# Mutational analysis of a nanobody against a Bacillaceae IDEAL domain-containing protein

Target, an IDEAL domain-containing protein from Bacillaceae: MKRENSFAELTKASLENTQQKDKFIQSVYIDLLIQEALLKEKRRVIKEKIDEAIDQCDRESFFLLAKQLTEIEEQLNA

Starting nanobody (VHH): QVQLVESGGGLVQAGGSLRLSCAASGMIFSVMSMGWYRQAPGKQRELVAAISGSGTTEYGDSVKGRFTISRGNAKNTVYLQMNSLSVEDTAVYYCARLTLGYVGGGIGYGVAYWGQGTQVTVSS

The site was largely helical. At one end, target Phe24 lay against nanobody Ala50, Thr56, Glu58, Leu98 and Tyr109. Nearby, Leu100 of CDR3 covered target Val28, Tyr29 and Leu32. The target's polar Ser27, Asp31 and Gln35 formed hydrogen bonds with the nanobody loops, while CDR1 reached target Ile34, Leu38, Leu39 and Gln75.

Residues are numbered sequentially along each chain, not by an antibody convention. All structures and effects on binding were computed rather than measured.

## Mutant 1: M32A

The CDR1 mutation M32A was predicted to strengthen binding greatly over the starting design. Both methionine and alanine only grazed target Asp31, so direct contacts did not explain the gain. The smaller side chain may have let the loop settle more favorably. This mutant became the current lead.

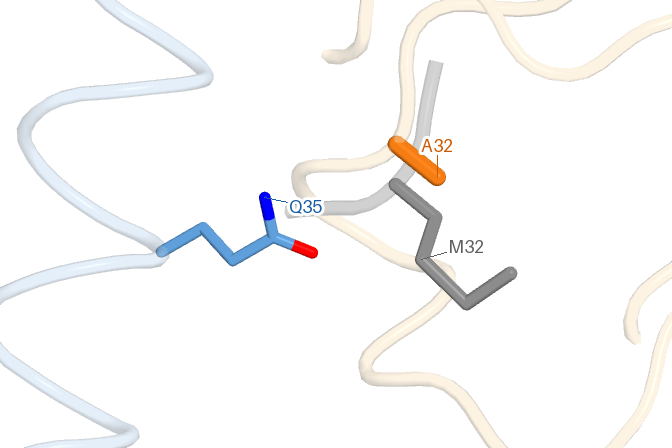
M32A near target Gln35, with the old side chain in gray, the new one in orange and the target in blue. Here and below, any dashes link polar atoms that lie close in one sampled model; the text follows the consensus of the predictions, so the two can differ.

## Mutant 2: R97E and L100F

Together, R97E and L100F in CDR3 were predicted to be severely damaging. In the current lead, Arg97 hydrogen-bonded to target Gln35, and Leu100 rested on target Val28, Tyr29 and Leu32. The mutant could not be placed reliably on the target, so its contacts were unknown. Charge reversal, the bulk of the ring, or both could have been responsible.

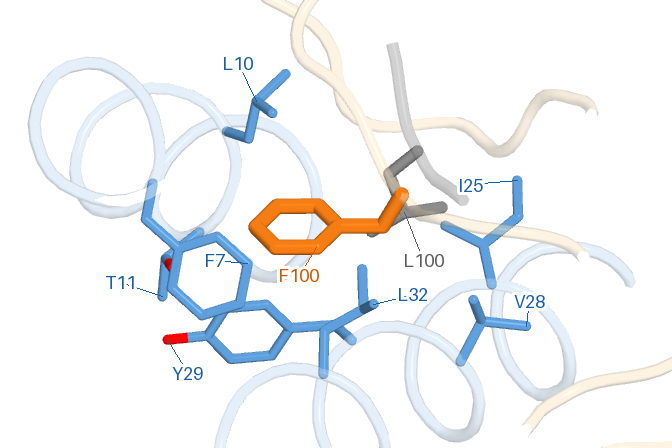
L100F superimposed on the current lead's pose, with target residues including Ile25, Val28, Tyr29 and Leu32.

## Mutant 3: T99F and L100G

With T99F and L100G in CDR3, predicted binding was sharply reduced. Glycine gave up the leucine's hydrophobic packing and merely brushed target Val28 and Leu32, while Phe99 stayed as peripheral as the threonine had been. New contacts from nanobody Ile107 and Tyr109 to target Ile25 did not compensate. Two outlying contacts of the current lead also disappeared: Val2 with target Gln75, and Tyr113 with target Ala78. Removal of the leucine was a plausible cause, but was not tested alone.

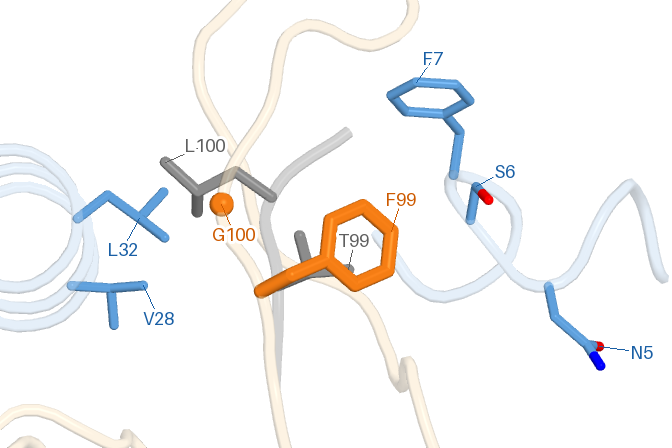
T99F and L100G, with the earlier nanobody superimposed on the mutant's pose, near target residues including Phe7, Val28 and Leu32.

## Mutant 4: T56N

T56N in CDR2 was predicted to be tolerated. Threonine had leaned on target Phe24, whereas asparagine lay against target Ser27 and hydrogen-bonded to it. Exchanging a nonpolar contact for a polar one appeared to be an even trade, and the current lead was kept.

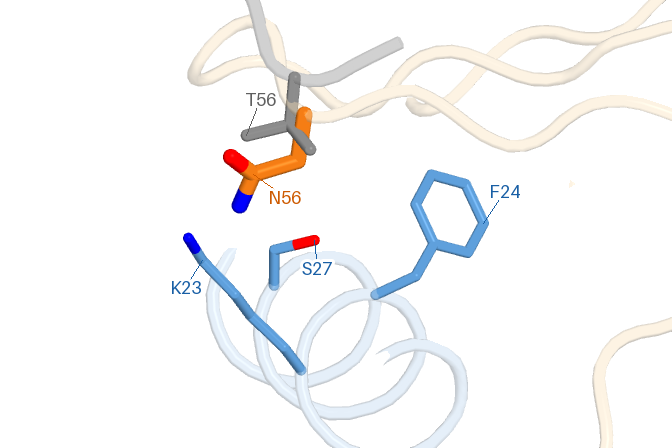
T56N beside target Lys23, Phe24 and Ser27.

## Mutant 5: E58N

The CDR2 mutation E58N left predicted binding essentially unchanged. Asparagine met target Phe24 as glutamate had, suggesting that this contact required neither the negative charge nor the longer side chain. The mutation was not carried forward.

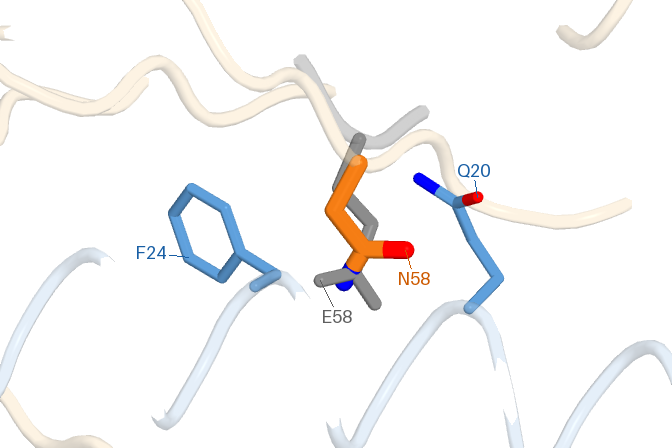
E58N beside target Gln20 and Phe24.

## Mutant 6: G53E

G53E in CDR2 was predicted to destabilize the complex markedly. The backbone hydrogen bond to target Asp31 survived, but the new side chain brought a second carboxylate up against that aspartate. Nanobody Ser52 also lost its hydrogen bond to target Ser27. Repulsion between the negative charges probably outweighed any benefit of the added packing.

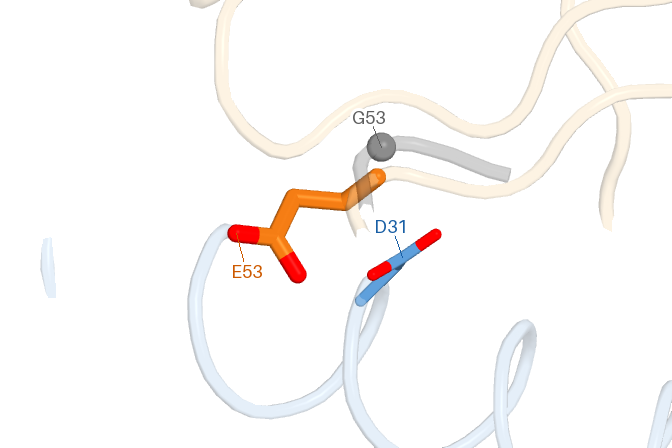
G53E beside target Asp31.

## Mutant 7: R97L

R97L in CDR3 was predicted to weaken binding. Leucine could not replace the arginine's hydrogen bond to target Gln35 and found no lasting partner. The nanobody shifted, bringing its Val31 against target Asp31 but breaking the contacts of its Val2, Gly26 and Tyr113 with Gln75 and Ala78 at the target's C-terminal end. The long, charged arginine may therefore have helped to set the binding orientation.

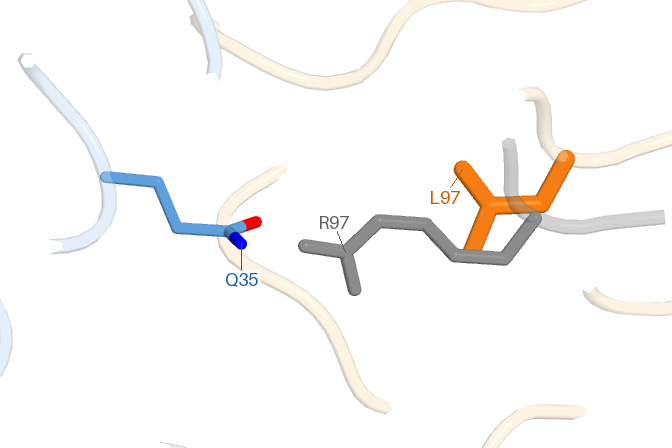
R97L near target Gln35.

## Mutant 8: I28M and Y102F

Combining I28M in CDR1 with Y102F in CDR3 greatly reduced predicted binding. Methionine kept the isoleucine's contacts with target Leu38 and Leu39 and also reached Gln35. Neither aromatic residue at nanobody position 102 engaged the target consistently. The contacts with target Gln75 and Ala78 were lost, but the local changes did not account for so large a penalty or show which mutation caused it.

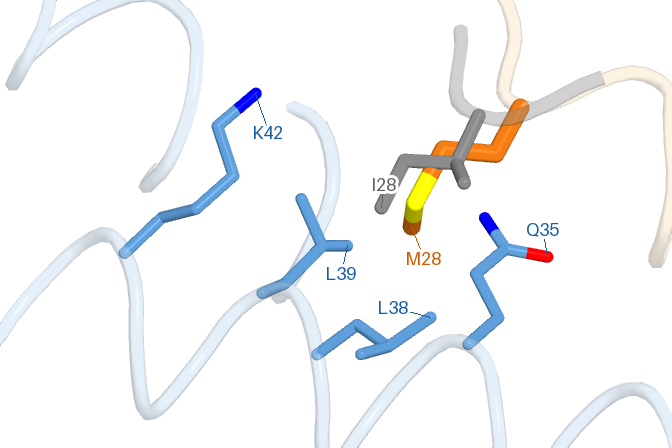
I28M among target Gln35, Leu38, Leu39 and Lys42.

## Mutant 9: S52Q and R97S

S52Q in CDR2 and R97S in CDR3 were jointly predicted to be highly damaging. They replaced the hydrogen-bonding partners of target Ser27 and Gln35, respectively, and no dependable model of the complex emerged. Glutamine may have been too large for the first position, or serine too short for the second.

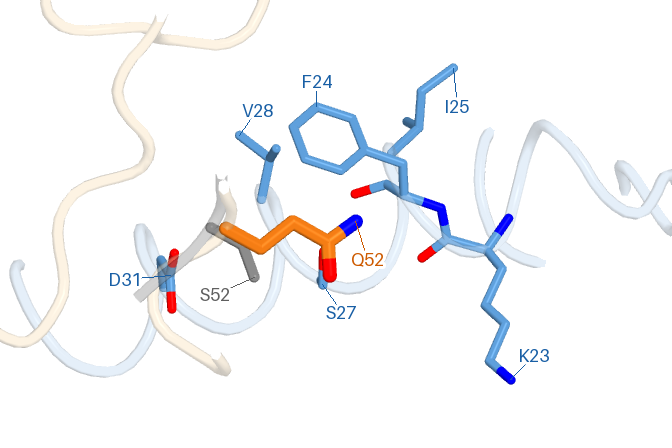
S52Q superimposed on the current lead's pose, with target residues including Phe24, Ser27, Val28 and Asp31.

## Mutant 10: T99Y

The CDR3 mutation T99Y was predicted to destabilize the complex. Threonine had only skimmed target Leu32, whereas tyrosine reached Arg3 near the target's N terminus. Meanwhile, the contacts with target Gln75 and Ala78 disappeared. Accommodating the large ring apparently cost more elsewhere than its new contact returned.

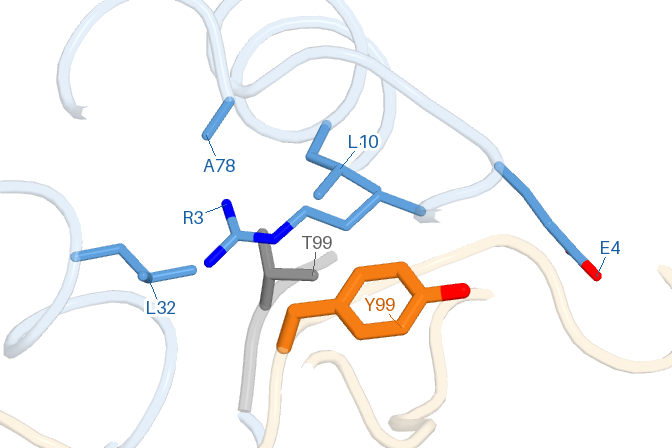
T99Y with target Arg3, Glu4, Leu10, Leu32 and Ala78.

## Mutant 11: I28E and Y113M

The pair I28E in CDR1 and Y113M in CDR3 was predicted to weaken binding. Glu28 formed a salt bridge with target Lys42 but abandoned the packing against Leu38 and Leu39. Met113 did not hold the tyrosine's contact with target Ala78, and target Gln75 was released as well. Surface salt bridges must compete with water, so this one may have been too weak to repay the combined losses.

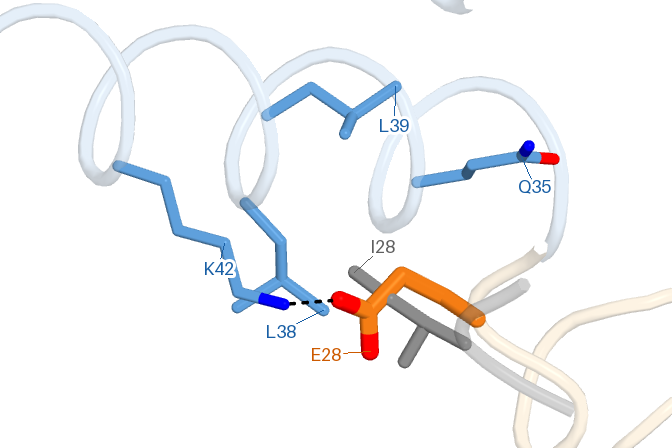
I28E among target Gln35, Leu38, Leu39 and Lys42.

## Mutant 12: V31A

V31A in CDR1 was predicted to be tolerated. Alanine preserved the valine's contacts with target Ile34 and Gln35. The backbones of nanobody Ala31 and Ile28 gained hydrogen bonds to Gln35, and Ile28 reached target Lys42. In return, nanobody Ser52 and Arg97 lost their hydrogen bonds to the target, and Tyr113 left target Ala78. These changes seemed to cancel, and the current lead stood.

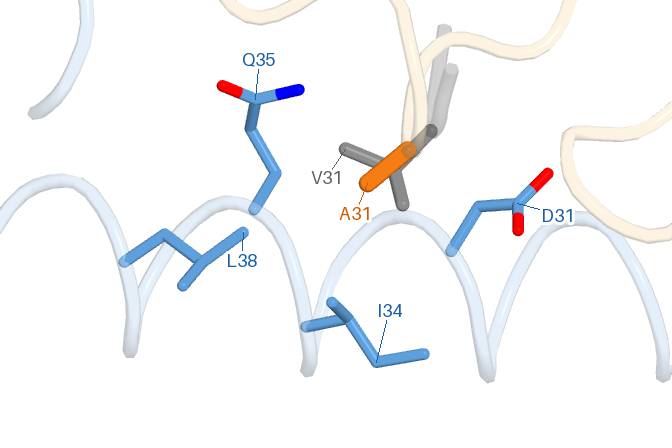
V31A among target Asp31, Ile34, Gln35 and Leu38.

## Mutant 13: G53S and T57L

With G53S and T57L in CDR2, predicted binding was improved. Ser53 kept the backbone hydrogen bond to target Asp31 and added one through its hydroxyl, a small neutral donor well suited to a carboxylate. Leu57 made a backbone hydrogen bond to target Gln20, where threonine had only brushed Phe24. Nanobody Val31 also reached target Leu38, although Arg97 lost its bond to target Gln35. Either mutation could have supplied the gain, and both entered the current lead alongside M32A.

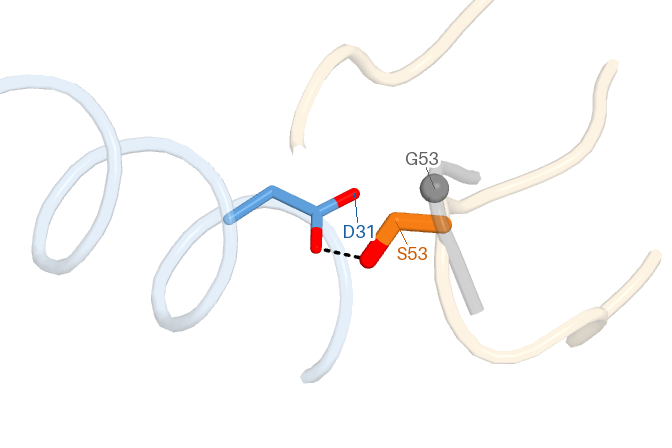
G53S beside target Asp31.

## Mutant 14: S33L and R97G

S33L in CDR1 with R97G in CDR3 was predicted to destabilize the complex severely. Ser33 had sat against target Val28 and hydrogen-bonded to Asp31, while Arg97 now made only glancing contact with target Leu32 and Gln35. The mutant's position on the target was uncertain. Leucine may have crowded a snug polar site, and glycine may have loosened CDR3.

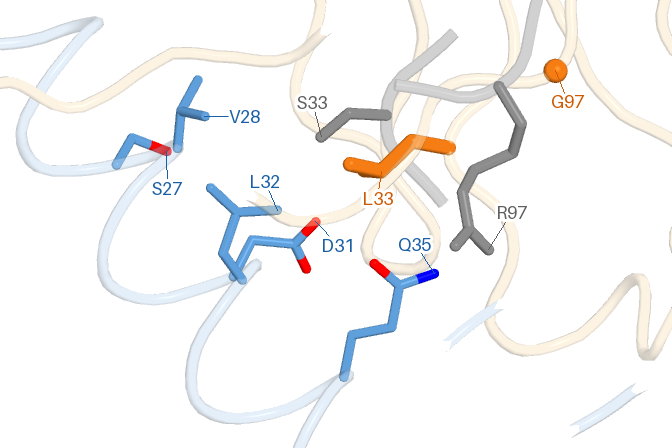
S33L and R97G with target Ser27, Val28, Asp31, Leu32 and Gln35.

## Mutant 15: E58N

When E58N was added to the current lead carrying Ser53 and Leu57, predicted binding was again about the same. Both side chains lay against target Phe24, so the neighboring CDR2 mutations had apparently created no need for a charge here. Glutamate was retained.

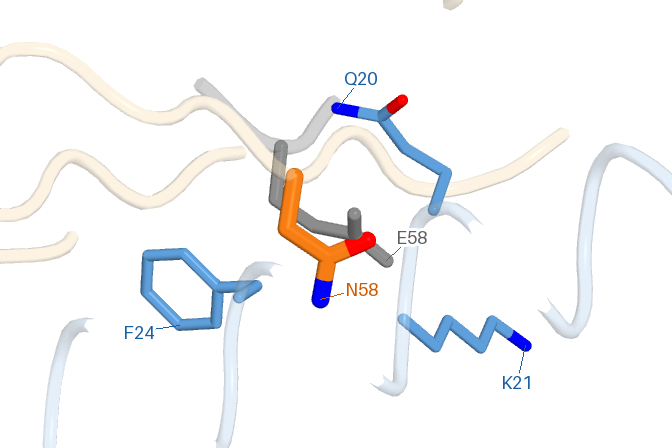
E58N near target Gln20, Lys21 and Phe24.

## Mutant 16: S52G and Y113R

S52G in CDR2 and Y113R in CDR3 were together predicted to be damaging. Glycine lost the serine's packing and hydrogen bond with target Ser27, leaving only faint contacts there and at Phe24 and Asp31. Arg113 did not maintain the contact with target Ala78, and nanobody Val2 and Gly26 parted from target Gln75. The return of Arg97's hydrogen bond to target Gln35 seemed insufficient to offset losses in both regions.

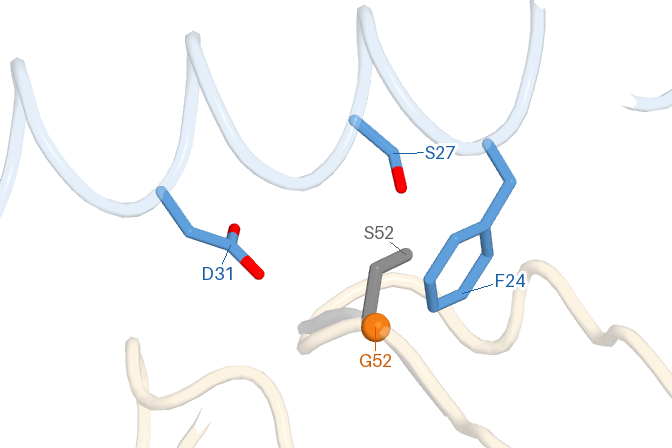
S52G beside target Phe24, Ser27 and Asp31.

## Mutant 17: E58N and T99Y

Pairing E58N with T99Y reduced predicted binding. Asn58 stayed against target Phe24. Tyr99 made fuller contact with target Leu32 than threonine had, but nanobody Tyr113 lost target Ala78. Because E58N alone had been neutral in the same background, the tyrosine was the likely cause, consistent with mutant 10.

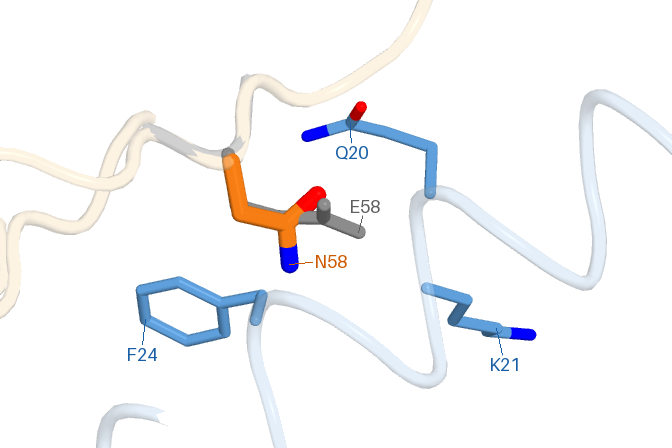
E58N in the double mutant, with target Gln20, Lys21 and Phe24.

## Mutant 18: R97K and Y109I

The CDR3 mutations R97K and Y109I were predicted to be advantageous. Lysine preserved the positive charge and, like arginine, only grazed target Leu32 and Gln35. Whereas Tyr109 had rested on target Phe24 alone, Ile109 also engaged Ile25 and Val28. A branched aliphatic side chain may have fitted this hydrophobic patch better, although neither mutation was examined separately. Both joined the current lead.

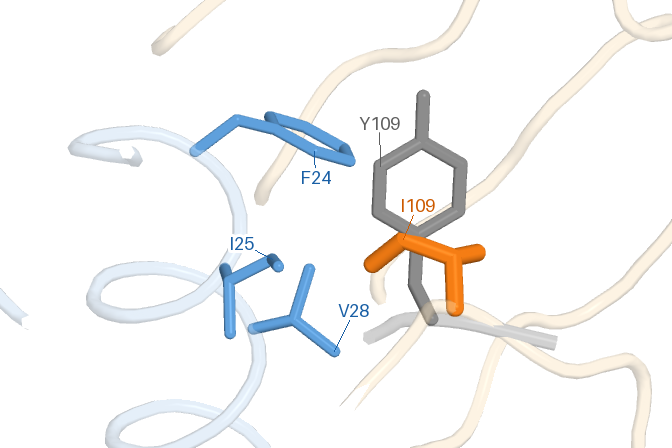
Y109I against target Phe24, Ile25 and Val28.

## The resulting design and the target's preferences

The best design overall was mutant 18, carrying M32A, G53S, T57L, R97K and Y109I. Its interface was modelled with confidence, and its predicted binding was greatly improved over the start.

Final nanobody: QVQLVESGGGLVQAGGSLRLSCAASGMIFSVASMGWYRQAPGKQRELVAAISSSGTLEYGDSVKGRFTISRGNAKNTVYLQMNSLSVEDTAVYYCAKLTLGYVGGGIGIGVAYWGQGTQVTVSS

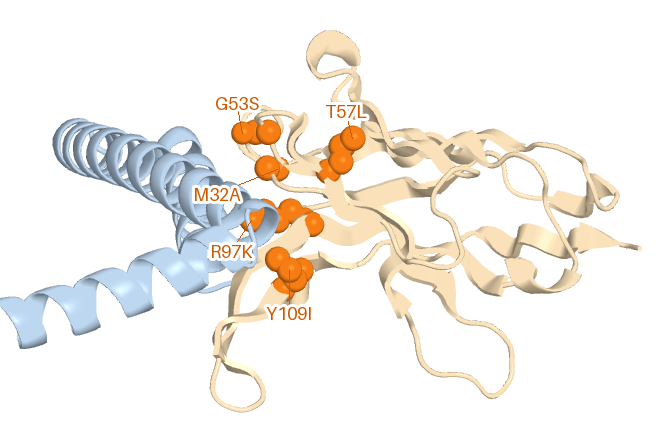
The final complex, with the target in pale blue, the nanobody in pale orange and the side chains that differ from the start as orange spheres.

The predictions favored nonpolar coverage of the target's Phe24, Ile25, Val28, Tyr29 and Leu32, supplied chiefly by nanobody Ala50, Leu98, Leu100 and Ile109. Farther along, nanobody Ile28 covered target Leu38 and Leu39. Beside this surface, target Ser27 and Asp31 were best served by small hydrogen-bond donors, namely the serines at nanobody positions 33, 52 and 53.

Among the nanobody's supporting positions, the predictions favored alanine over methionine at 32, and arginine or lysine at 97, even without a hydrogen bond to target Gln35. Position 31 tolerated alanine, and positions 56 and 58 tolerated asparagine. The contacts of Val2, Gly26 and Tyr113 with target Gln75 and Ala78 seemed worth preserving, since many poorer mutants lost them.

The clearest features to avoid in the nanobody were a negative charge at 53, leucine at 97 and a bulky tyrosine at 99. Replacing Ile28, Ser33, Ser52, Leu100 or Tyr113 also accompanied weaker predicted binding, although that evidence came only from double mutants.